# Interface edits in an antibody Fv designed against a nitroreductase domain-containing protein

The target was a nitroreductase domain-containing protein: MDFITLAKSRYSVRNYSERQIEKDKLDKILEAAHIAPSARNKQSARIYVVQSTEGIEKLRSLTRCAYNAPTILMIGYEESEQYRNEMEEGILSGQQDASIVATHMMLEAAELGLGSVWVDGFPNTETAEAFHLPKSVKLVCLMPVGYAADDAKPAPMHEKYRPIEEMVKIL

The starting Fv, numbered sequentially along each chain, was: VH: EVQLVESGAEVKKPGSSVKVSCKASGYIYTDYIMHWVRQAPGQGLEWMGGIDTEIEMTYYAQKFQGRVTITADESTSTAYMELSSLRSEDTAVYYCAREQWKKSRPEIVWGQGTTVTVSS VL: QSALTQPASVSGSLGQSVTISCTGTSSGNGKLRNVSWYQQHPGKAPNLMIYEKKLASGVSNRFSGSKSGNTASLTISGLQAEDEADYYCSSQDNADKSVFGGGTKLTVL

Predicted complex (target, then binder):
């Protein structure tokens, strides 16, 4: 399967089977994260894999967007290890590093036949505190991951795209 | 805060349809779920379905599949529930209920209810 | 299939505590997930009291929720006359469809 076909076939899965992802598939998703590029190779991304009943229930109490996935990834960055652009103050790489890693994991999950969803709608700081993460770690997204339920389907918004000429200019 | 006002009471004949509206006013978040819940006289609450407005996905209780249609028009802040092929047992109060999350706490606001009476 | 079971009625005296149970099934779409509790006074719309264990905004801490296995419980301490109402639990299945319990009428003696 070529990359564009894979990317088109992926959609935000919000209804999952109870089947847990296999260790070898999780390892491949984590490998995709490990080899992802980062600004100046700082590798500031941090990944927390939540699979315990207690951890999953904790996330469900914090957001309605944890869904019924059997695995939820929490992806953030270590603030003290991000790249700081010396050519323009205030340009920091942490959210970019975490987002690159999350996208690699999302696409690898799709390649493995798994569904996922990128969740922004959660209380970032409260969630980090609830899991006792270091204060220097800033969460960027949650990513429920698992096998799509038999009746799962893409949301109607999935195929709505802005015209490409509004995103792309050749200079 | 958000307030929900439903359309007025209706009297309908068996076999017809009813469309109840639910208009939101006040401070409104765009990402919410609008639920529709009915209550027949002297009976408990019965969930009919809902619409997630962030993703435009609709959900229907199996009992109502094929008879209920739930829509939302965000330009007017109004949700709609249409129930077709009405029977006398569809006589009930029909509530809309708006679920949204603020930080880590859910908030649910209910409409005042719309009485629908189905009689010959 | 996935009915939630509540007692039809409970009673308690002013100042006492009562507990209302909500039992789902052990499997499938009847499992308890995202349990909520609603209070309904006669002639009025329901009002959210608790989501899982979190109190809804403005709700007294006399109300508390718990869950053990496939049974959720609403406990009301320090009963007051205005607590006399119908109480419903709700749960959600895997596909975000909701279901209500049959309701419990609370009488304050």
């Amino acid at each position: 399967m070529d990359f564009i076909t894979l990317a088109k076939s992926r959609y935000s899965v919000r209804n999952y089977s109870e089947r847990q992802i296999e260790k070898d598939k999780l390892d491949k998703i984590l490998e995709a994260a490990h080899i992802a590029p980062s600004a100046r190779n700082k590798q500031s991304a941090r990944i927390y894999v939540v699979q315990s009943t207690e951890g999953i229930e904790k996330l469900r109490s914090l957001t309605r967007c944890a869904y019924n996935a059997p695995t939820i990834l929490m992806i953030g960055y270590e603030e003290s290890e991000q790249y700081r652009n010396e050519m323009e103050e205030g340009i920091l790489s942490g959210q970019q590093d975490a987002s690159i890693v999350a996208t690699h994991m999302m696409l690898e999950a799709a390649e493995l036949g798994l569904g996922s969803v990128w969740v922004d709608g959660f209380p970032n700081t409260e969630t980090a505190e609830a899991f006792h993460l270091p204060k220097s770690v800033k969460l960027v997204c949650l990513m429920p991951v698992g096998y799509a339920a038999d009746d799962a389907k893409p949301a109607p918004m999935h195929e709505k795209y802005r015209p490409i000429e509004e995103m792309v200019k050749i200079l | 805060e958000v307030q929900l006002v439903e359309s007025g009471a209706e009297v309908k004949k068996p076999g017809s349809s009813v469309k109840v509206s639910c208009k939101a006013s006040g401070y409104i978040y765009t990402d919410y779920i609008m639920h529709w819940v009915r209550q027949a006289p002297g009976q408990g609450l019965e969930w009919m379905g809902g619409i997630d407005t962030e993703i435009e996905m609709t959900y229907y209780a199996q009992k109502f599949q094929g008879r209920v249609t739930i829509t939302a028009d965000e330009s007017t802040s109004t949700a709609y529930m249409e129930l077709s092929s009405l029977r006398s047992e569809d006589t009930a109060v029909y509530y809309c209920a708006r679920e949204q999350w603020k930080k880590s706490r859910p908030e649910i606001v209910w409409g005042q209810g719309t009485t629908v009476t189905v009689s010959s | 299939q996935s009915a939630l079971t509540q007692p039809a009625s409970v009673s308690g005296s002013l100042g006492q505590s009562v507990t209302i149970s909500c039992t789902g099934t052990s499997s499938g779409n009847g499992k308890l997930r995202n349990v909520s509790w609603y209070q309904q006074h006669p002639g009025k719309a329901p009002n959210l009291m608790i989501y899982e264990k979190k109190l809804a905004s403005g709700v007294s801490n006399r109300f508390s929720g718990s869950k053990s296995g496939n049974t959720a419980s609403l406990t009301i301490s320090g009963l007051q006359a205005e607590d006399e109402a119908d109480y419903y639990c709700s749960s959600q299945d895997n596909a975000d469809k909701s279901v209500f319990g049959g309701g419990t009428k609370l009488t304050v003696l």

All structures and binding effects described here were predicted by computation, and none is an experimental finding.

## Light Arg33 to Glu

The first design changed light Arg33 to Glu in CDR-L1. The arginine formed a salt bridge with target Glu18 but also lay near the like-charged target Arg60. The variant was predicted to lose affinity, and the starting Fv remained the baseline. It could not be placed reliably on the target, so repulsion from Glu18 was only a possible cause.

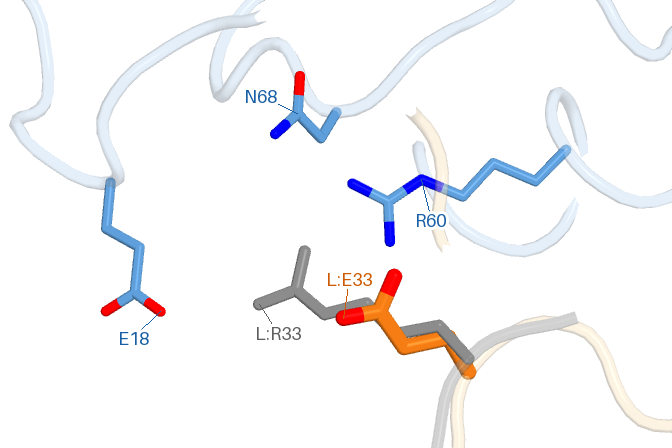
Light Arg33 to Glu, with the old side chain gray, the new one orange, and target Glu18, Arg60 and Asn68 blue. In every panel, a dashed line is a polar contact in that particular model; the text goes by what most predictions agree on, which may be fewer bonds.

## Heavy Met57 to Glu

Heavy Met57, which rested against target Ala155 from CDR-H2, was changed to Glu. The predicted outcome was a decline in binding, and the edit was dropped. No dependable binding geometry emerged, although a carboxylate would plausibly be a poor partner for alanine's methyl group.

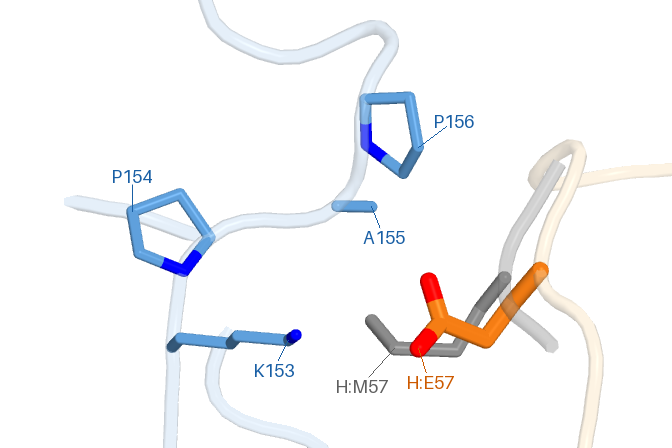
Heavy Met57 to Glu, beside target Lys153, Pro154, Ala155 and Pro156.

## Heavy Thr53 to Pro and light Ala95 to Pro

This design combined heavy Thr53 to Pro in CDR-H2 with light Ala95 to Pro in CDR-L3. The threonine had no consistent target contact, and the alanine grazed target Asn15. Affinity was estimated to be higher than the baseline's, and both edits were kept.

Heavy Pro53 likewise had no stable partner, whereas light Pro95 settled against Asn15. Heavy Asp31 gained a salt bridge to target Arg64, and light Asn94 lost its backbone hydrogen bond to target Asn68. Proline restricts the backbone and may have steadied either loop, but neither edit could be credited alone.

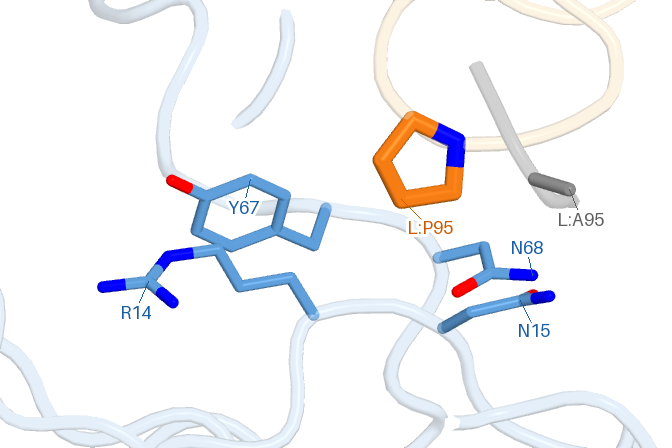
Light Ala95 to Pro near target Arg14, Asn15, Tyr67 and Asn68, with the old binder superimposed on the new pose.

## Heavy Pro106 to Lys

Heavy Pro106, a CDR-H3 residue without lasting target contact, became Lys. The prediction was for probably tighter binding, and this design became the baseline. The lysine did not engage the target either, although light Lys67 gained a salt bridge to target Glu57. Contacts at the edited site did not explain the gain.

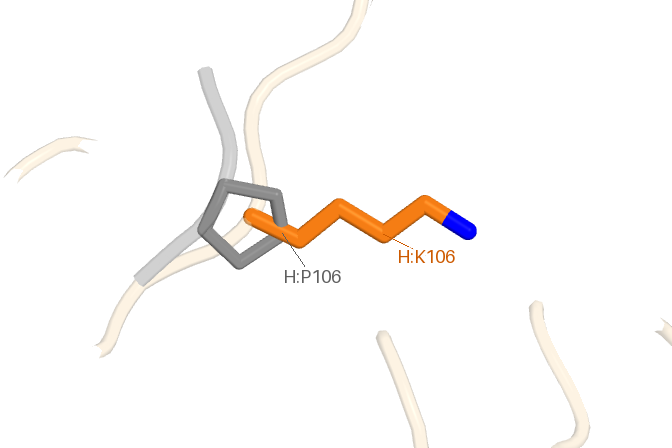
Heavy Pro106 to Lys, with no target residue near enough to be drawn.

## Heavy Lys103 to Gly

Also in CDR-H3, heavy Lys103, which brushed target Leu62, was changed to Gly. The variant was modelled to bind about as tightly as the baseline and was not adopted. Glycine made only marginal contact with target Leu62 and Pro123, and the result suggested that the lysine side chain contributed little.

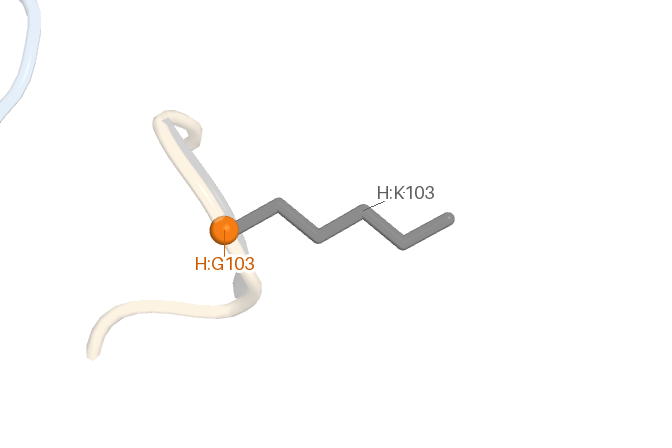
Heavy Lys103 to Gly, with no target residue within drawing range.

## Light Asp93 to Tyr

Light Asp93, hydrogen-bonded to target Asn68 from CDR-L3, was changed to Tyr. The computed effect was to boost binding, and the edit was carried forward.

The tyrosine hydrogen-bonded to target Glu18, and light Pro95 now also lay against Asn68. The salt bridges from light Arg33 to Glu18 and from light Lys67 to target Glu57 disappeared, so neither seemed essential. A long, neutral hydrogen-bond donor probably suited the neighborhood of Glu18 better than another acid did.

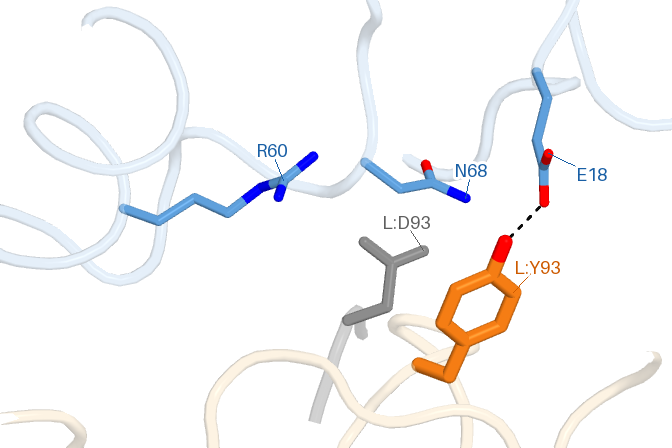
Light Asp93 to Tyr, with target Glu18, Arg60 and Asn68.

## Heavy Asp31 to His and light Asn94 to His

Histidine replaced both heavy Asp31, salt-bridged to target Arg64 from CDR-H1, and light Asn94, which skimmed target Asn15 from CDR-L3. The variant was predicted to lose a great deal of affinity and was set aside.

Light His94 hydrogen-bonded to Asn15, but heavy His31 held no stable contact. Heavy Ile55 also left target Ala155, and light Lys54 left target Ser61. Removing a negative charge beside Arg64 was a plausible cause, though the edits were not tested separately.

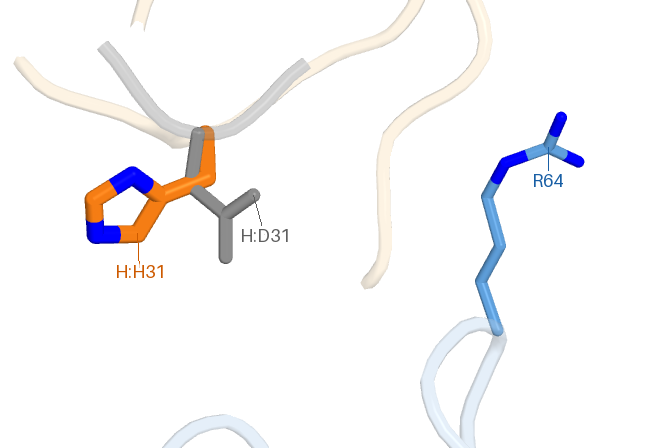
Heavy Asp31 to His, beside target Arg64.

## Light Pro95 to Ser

Light Pro95, nestled against target Asn15 and Asn68, was changed to Ser. The modelled result was a decline in binding, so proline stayed.

Serine still met Asn15 and hydrogen-bonded to the backbone of target Arg14, while contacts formed elsewhere with target Arg60 and Glu57. However, the hydrogen bonds from light Tyr93 to target Glu18 and from light Asp96 to Asn15 were lost. The proline ring may have held these CDR-L3 neighbors in position.

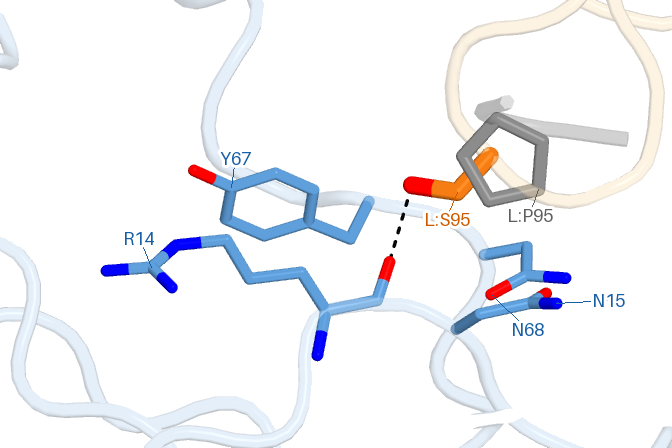
Light Pro95 to Ser, with target Arg14, Asn15, Tyr67 and Asn68.

## Heavy Met57 to Lys and light Pro95 to Gln

This design paired heavy Met57 to Lys, at the contact with target Ala155, and light Pro95 to Gln, at the contact with target Asn15 and Asn68. Its estimated affinity was far below the baseline's, and neither edit was kept. With no trustworthy model of the complex, the cause was unresolved, but both positions had already proved sensitive to single edits.

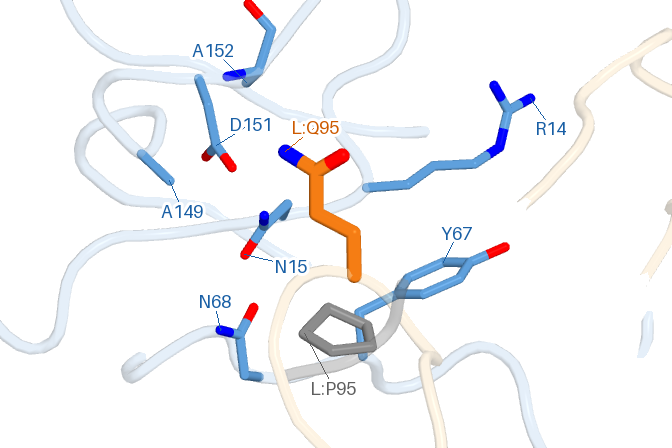
Light Pro95 to Gln, superimposed on the earlier design's pose, near target Arg14, Asn15, Tyr67, Asn68 and Asp151.

## Heavy Ile33 to Arg and light Lys54 to Ser

Heavy Ile33 to Arg in CDR-H1 was combined with light Lys54 to Ser in CDR-L2. The isoleucine lay against target Arg64, while the lysine touched target Ser61 and hydrogen-bonded to its backbone. The prediction was for probably much looser binding, and the baseline stood.

Heavy Arg33 brought positive charge close to Arg64, and light Ser54 had no persistent contact. Target Tyr67 gained contacts, but others to target Ala155, Leu62 and Glu18 were lost. Repulsion and serine's shorter reach could each have contributed.

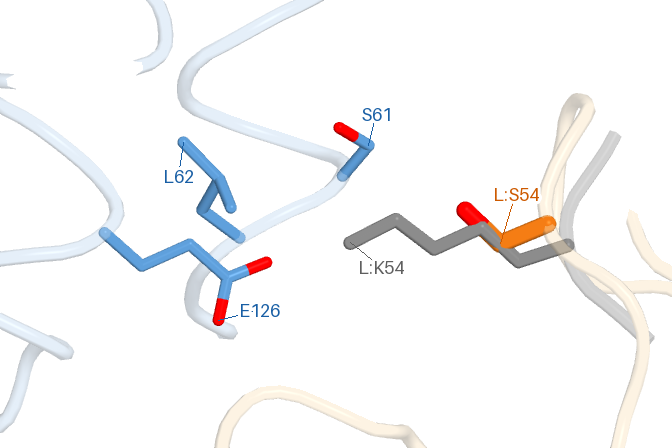
Light Lys54 to Ser, with target Ser61, Leu62 and Glu126.

## Light Tyr93 to Lys

Light Tyr93, the hydrogen-bond partner of target Glu18, became Lys. The variant was computed to bind less tightly than the baseline and was discarded. Despite its complementary charge, lysine found no regular partner, and light-chain contacts with target Ser61, Asn68 and Asn15 were lost. Its flexible chain may have been harder to position than an aromatic ring.

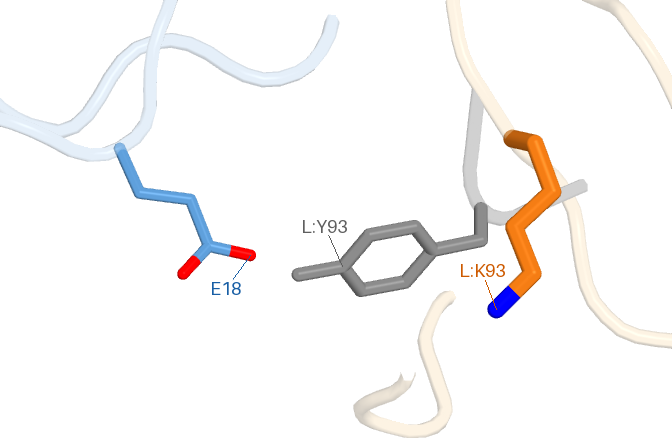
Light Tyr93 to Lys, beside target Glu18.

## Light Tyr93 to Asn

The same light Tyr93, bonded to target Glu18, was next changed to Asn. The predicted effect was to reduce binding, and tyrosine was retained. Asparagine made no sustained contact, and light Asp96 lost its hydrogen bond to target Asn15, although light Pro95 reached target Tyr67. Taken with Asp and Lys, this suggested that the position rewarded both reach and rigidity.

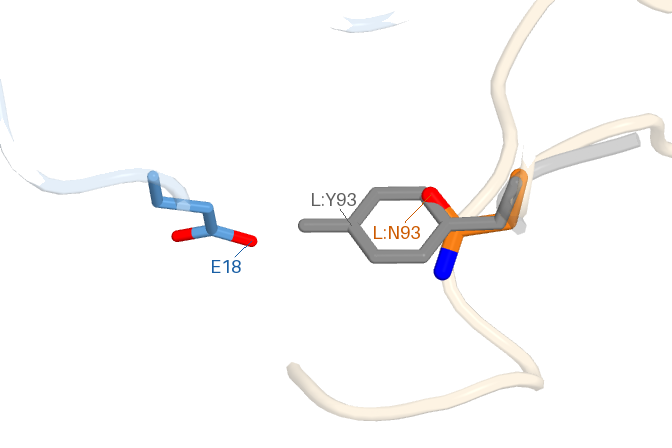
Light Tyr93 to Asn, beside target Glu18.

## Heavy Ser104 to Asn

Heavy Ser104 in CDR-H3, which abutted target Leu62 and hydrogen-bonded to target Glu126, became Asn. The variant was expected to lose affinity by a large margin and was not kept.

Asparagine preserved the hydrogen bond but leaned on Glu126 instead of Leu62. Contacts elsewhere with target Ala155, Glu18 and Asn15 were lost, suggesting that the extra bulk shifted the wider interface.

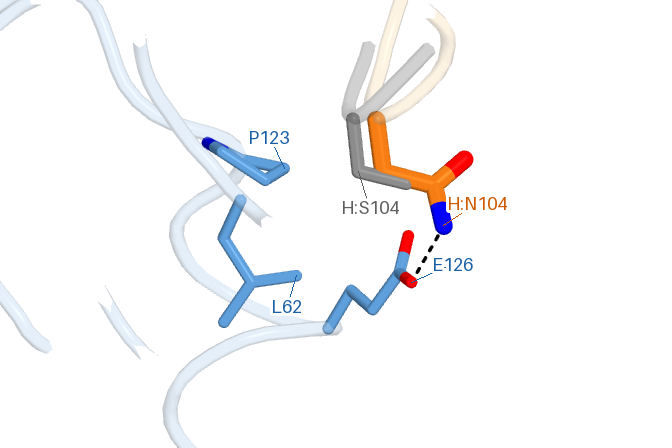
Heavy Ser104 to Asn, with target Leu62, Pro123 and Glu126.

## Heavy Ser104 to Met

Heavy Ser104, in contact with target Leu62 and Glu126, was then changed to Met. The computed outcome was a steep decline in binding, and serine stayed.

Methionine lay against target Pro123 and Glu126 without the hydrogen bond or the Leu62 contact. Light Arg33 regained its salt bridge to target Glu18, but light Tyr93 lost its bond there and light Lys54 left target Ser61. Since a polar and a nonpolar replacement both fared poorly, size seemed the likely constraint.

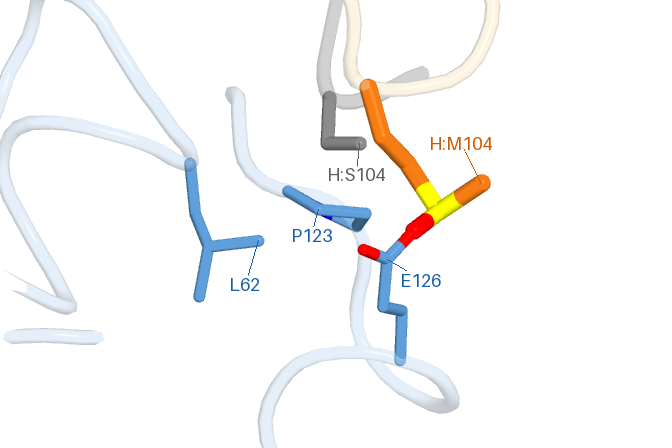
Heavy Ser104 to Met, with target Leu62, Pro123 and Glu126.

## Heavy Trp101 to Glu

Heavy Trp101 in CDR-H3, which covered target Ser61, Leu62, Thr63 and Arg64, was changed to Glu. Affinity was estimated to be far lower than the baseline's, and the edit was rejected. The variant's placement was too uncertain to assign contacts. Presumably a charge complementary to Arg64 could not replace the broad indole surface.

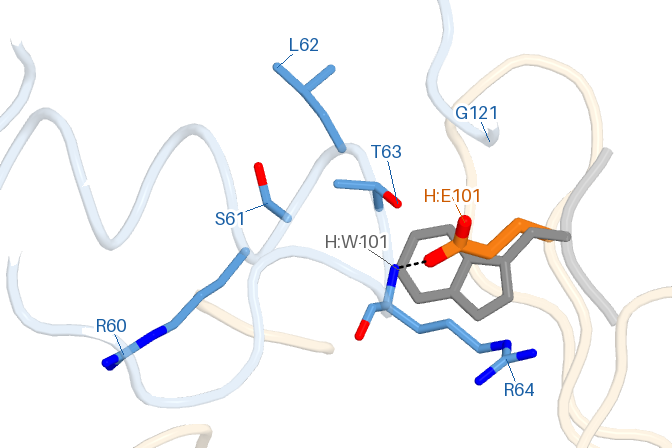
Heavy Trp101 to Glu, with target Arg60 through Arg64 and Gly121.

## The resulting design

The best design carried heavy Thr53 to Pro, heavy Pro106 to Lys, light Asp93 to Tyr and light Ala95 to Pro. It was predicted to bind far better than the starting Fv, with moderate confidence in the modelled interface.

Its sequence was: VH: EVQLVESGAEVKKPGSSVKVSCKASGYIYTDYIMHWVRQAPGQGLEWMGGIDPEIEMTYYAQKFQGRVTITADESTSTAYMELSSLRSEDTAVYYCAREQWKKSRKEIVWGQGTTVTVSS VL: QSALTQPASVSGSLGQSVTISCTGTSSGNGKLRNVSWYQQHPGKAPNLMIYEKKLASGVSNRFSGSKSGNTASLTISGLQAEDEADYYCSSQYNPDKSVFGGGTKLTVL

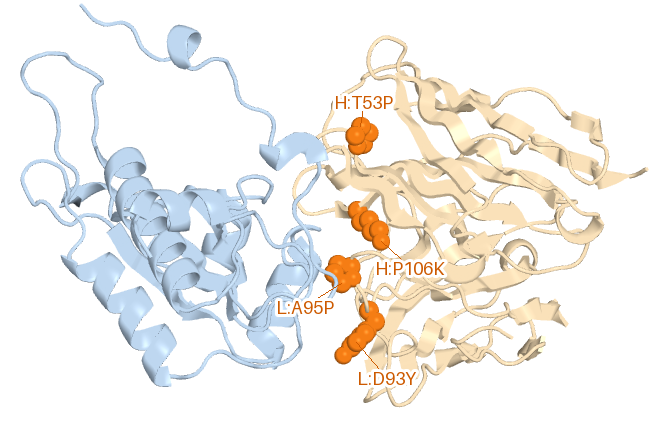
The final complex, with the target pale blue, the binder pale orange and the side chains that differ from the start as orange spheres.

## What the predictions favored

On the heavy chain, the predictions favored surrounding target Arg64 with acids (Asp31 and Asp52) and nonpolar surface (Ile33 and the large aromatic Trp101). They preferred a small hydrogen-bonding residue at heavy 104, facing target Leu62 and Glu126, and an uncharged methionine at heavy 57 against target Ala155. Heavy Ile55 added packing and heavy Glu56 paired with target Lys160, although these, like Asp52, were never edited.

On the light chain, they favored a long, rigid donor at 93 for target Glu18, proline at 95 against target Asn15 and Asn68, and possibly lysine at 54 to reach target Ser61. Support for light Lys54, heavy Asp31 and heavy Ile33 came only from paired edits.

The predictions argued against acids at light 33, heavy 57 or heavy 101, added bulk at heavy 104, and shorter or more flexible residues at light 93 and 95. More tentatively, they disfavored removing negative charge or adding positive charge beside target Arg64.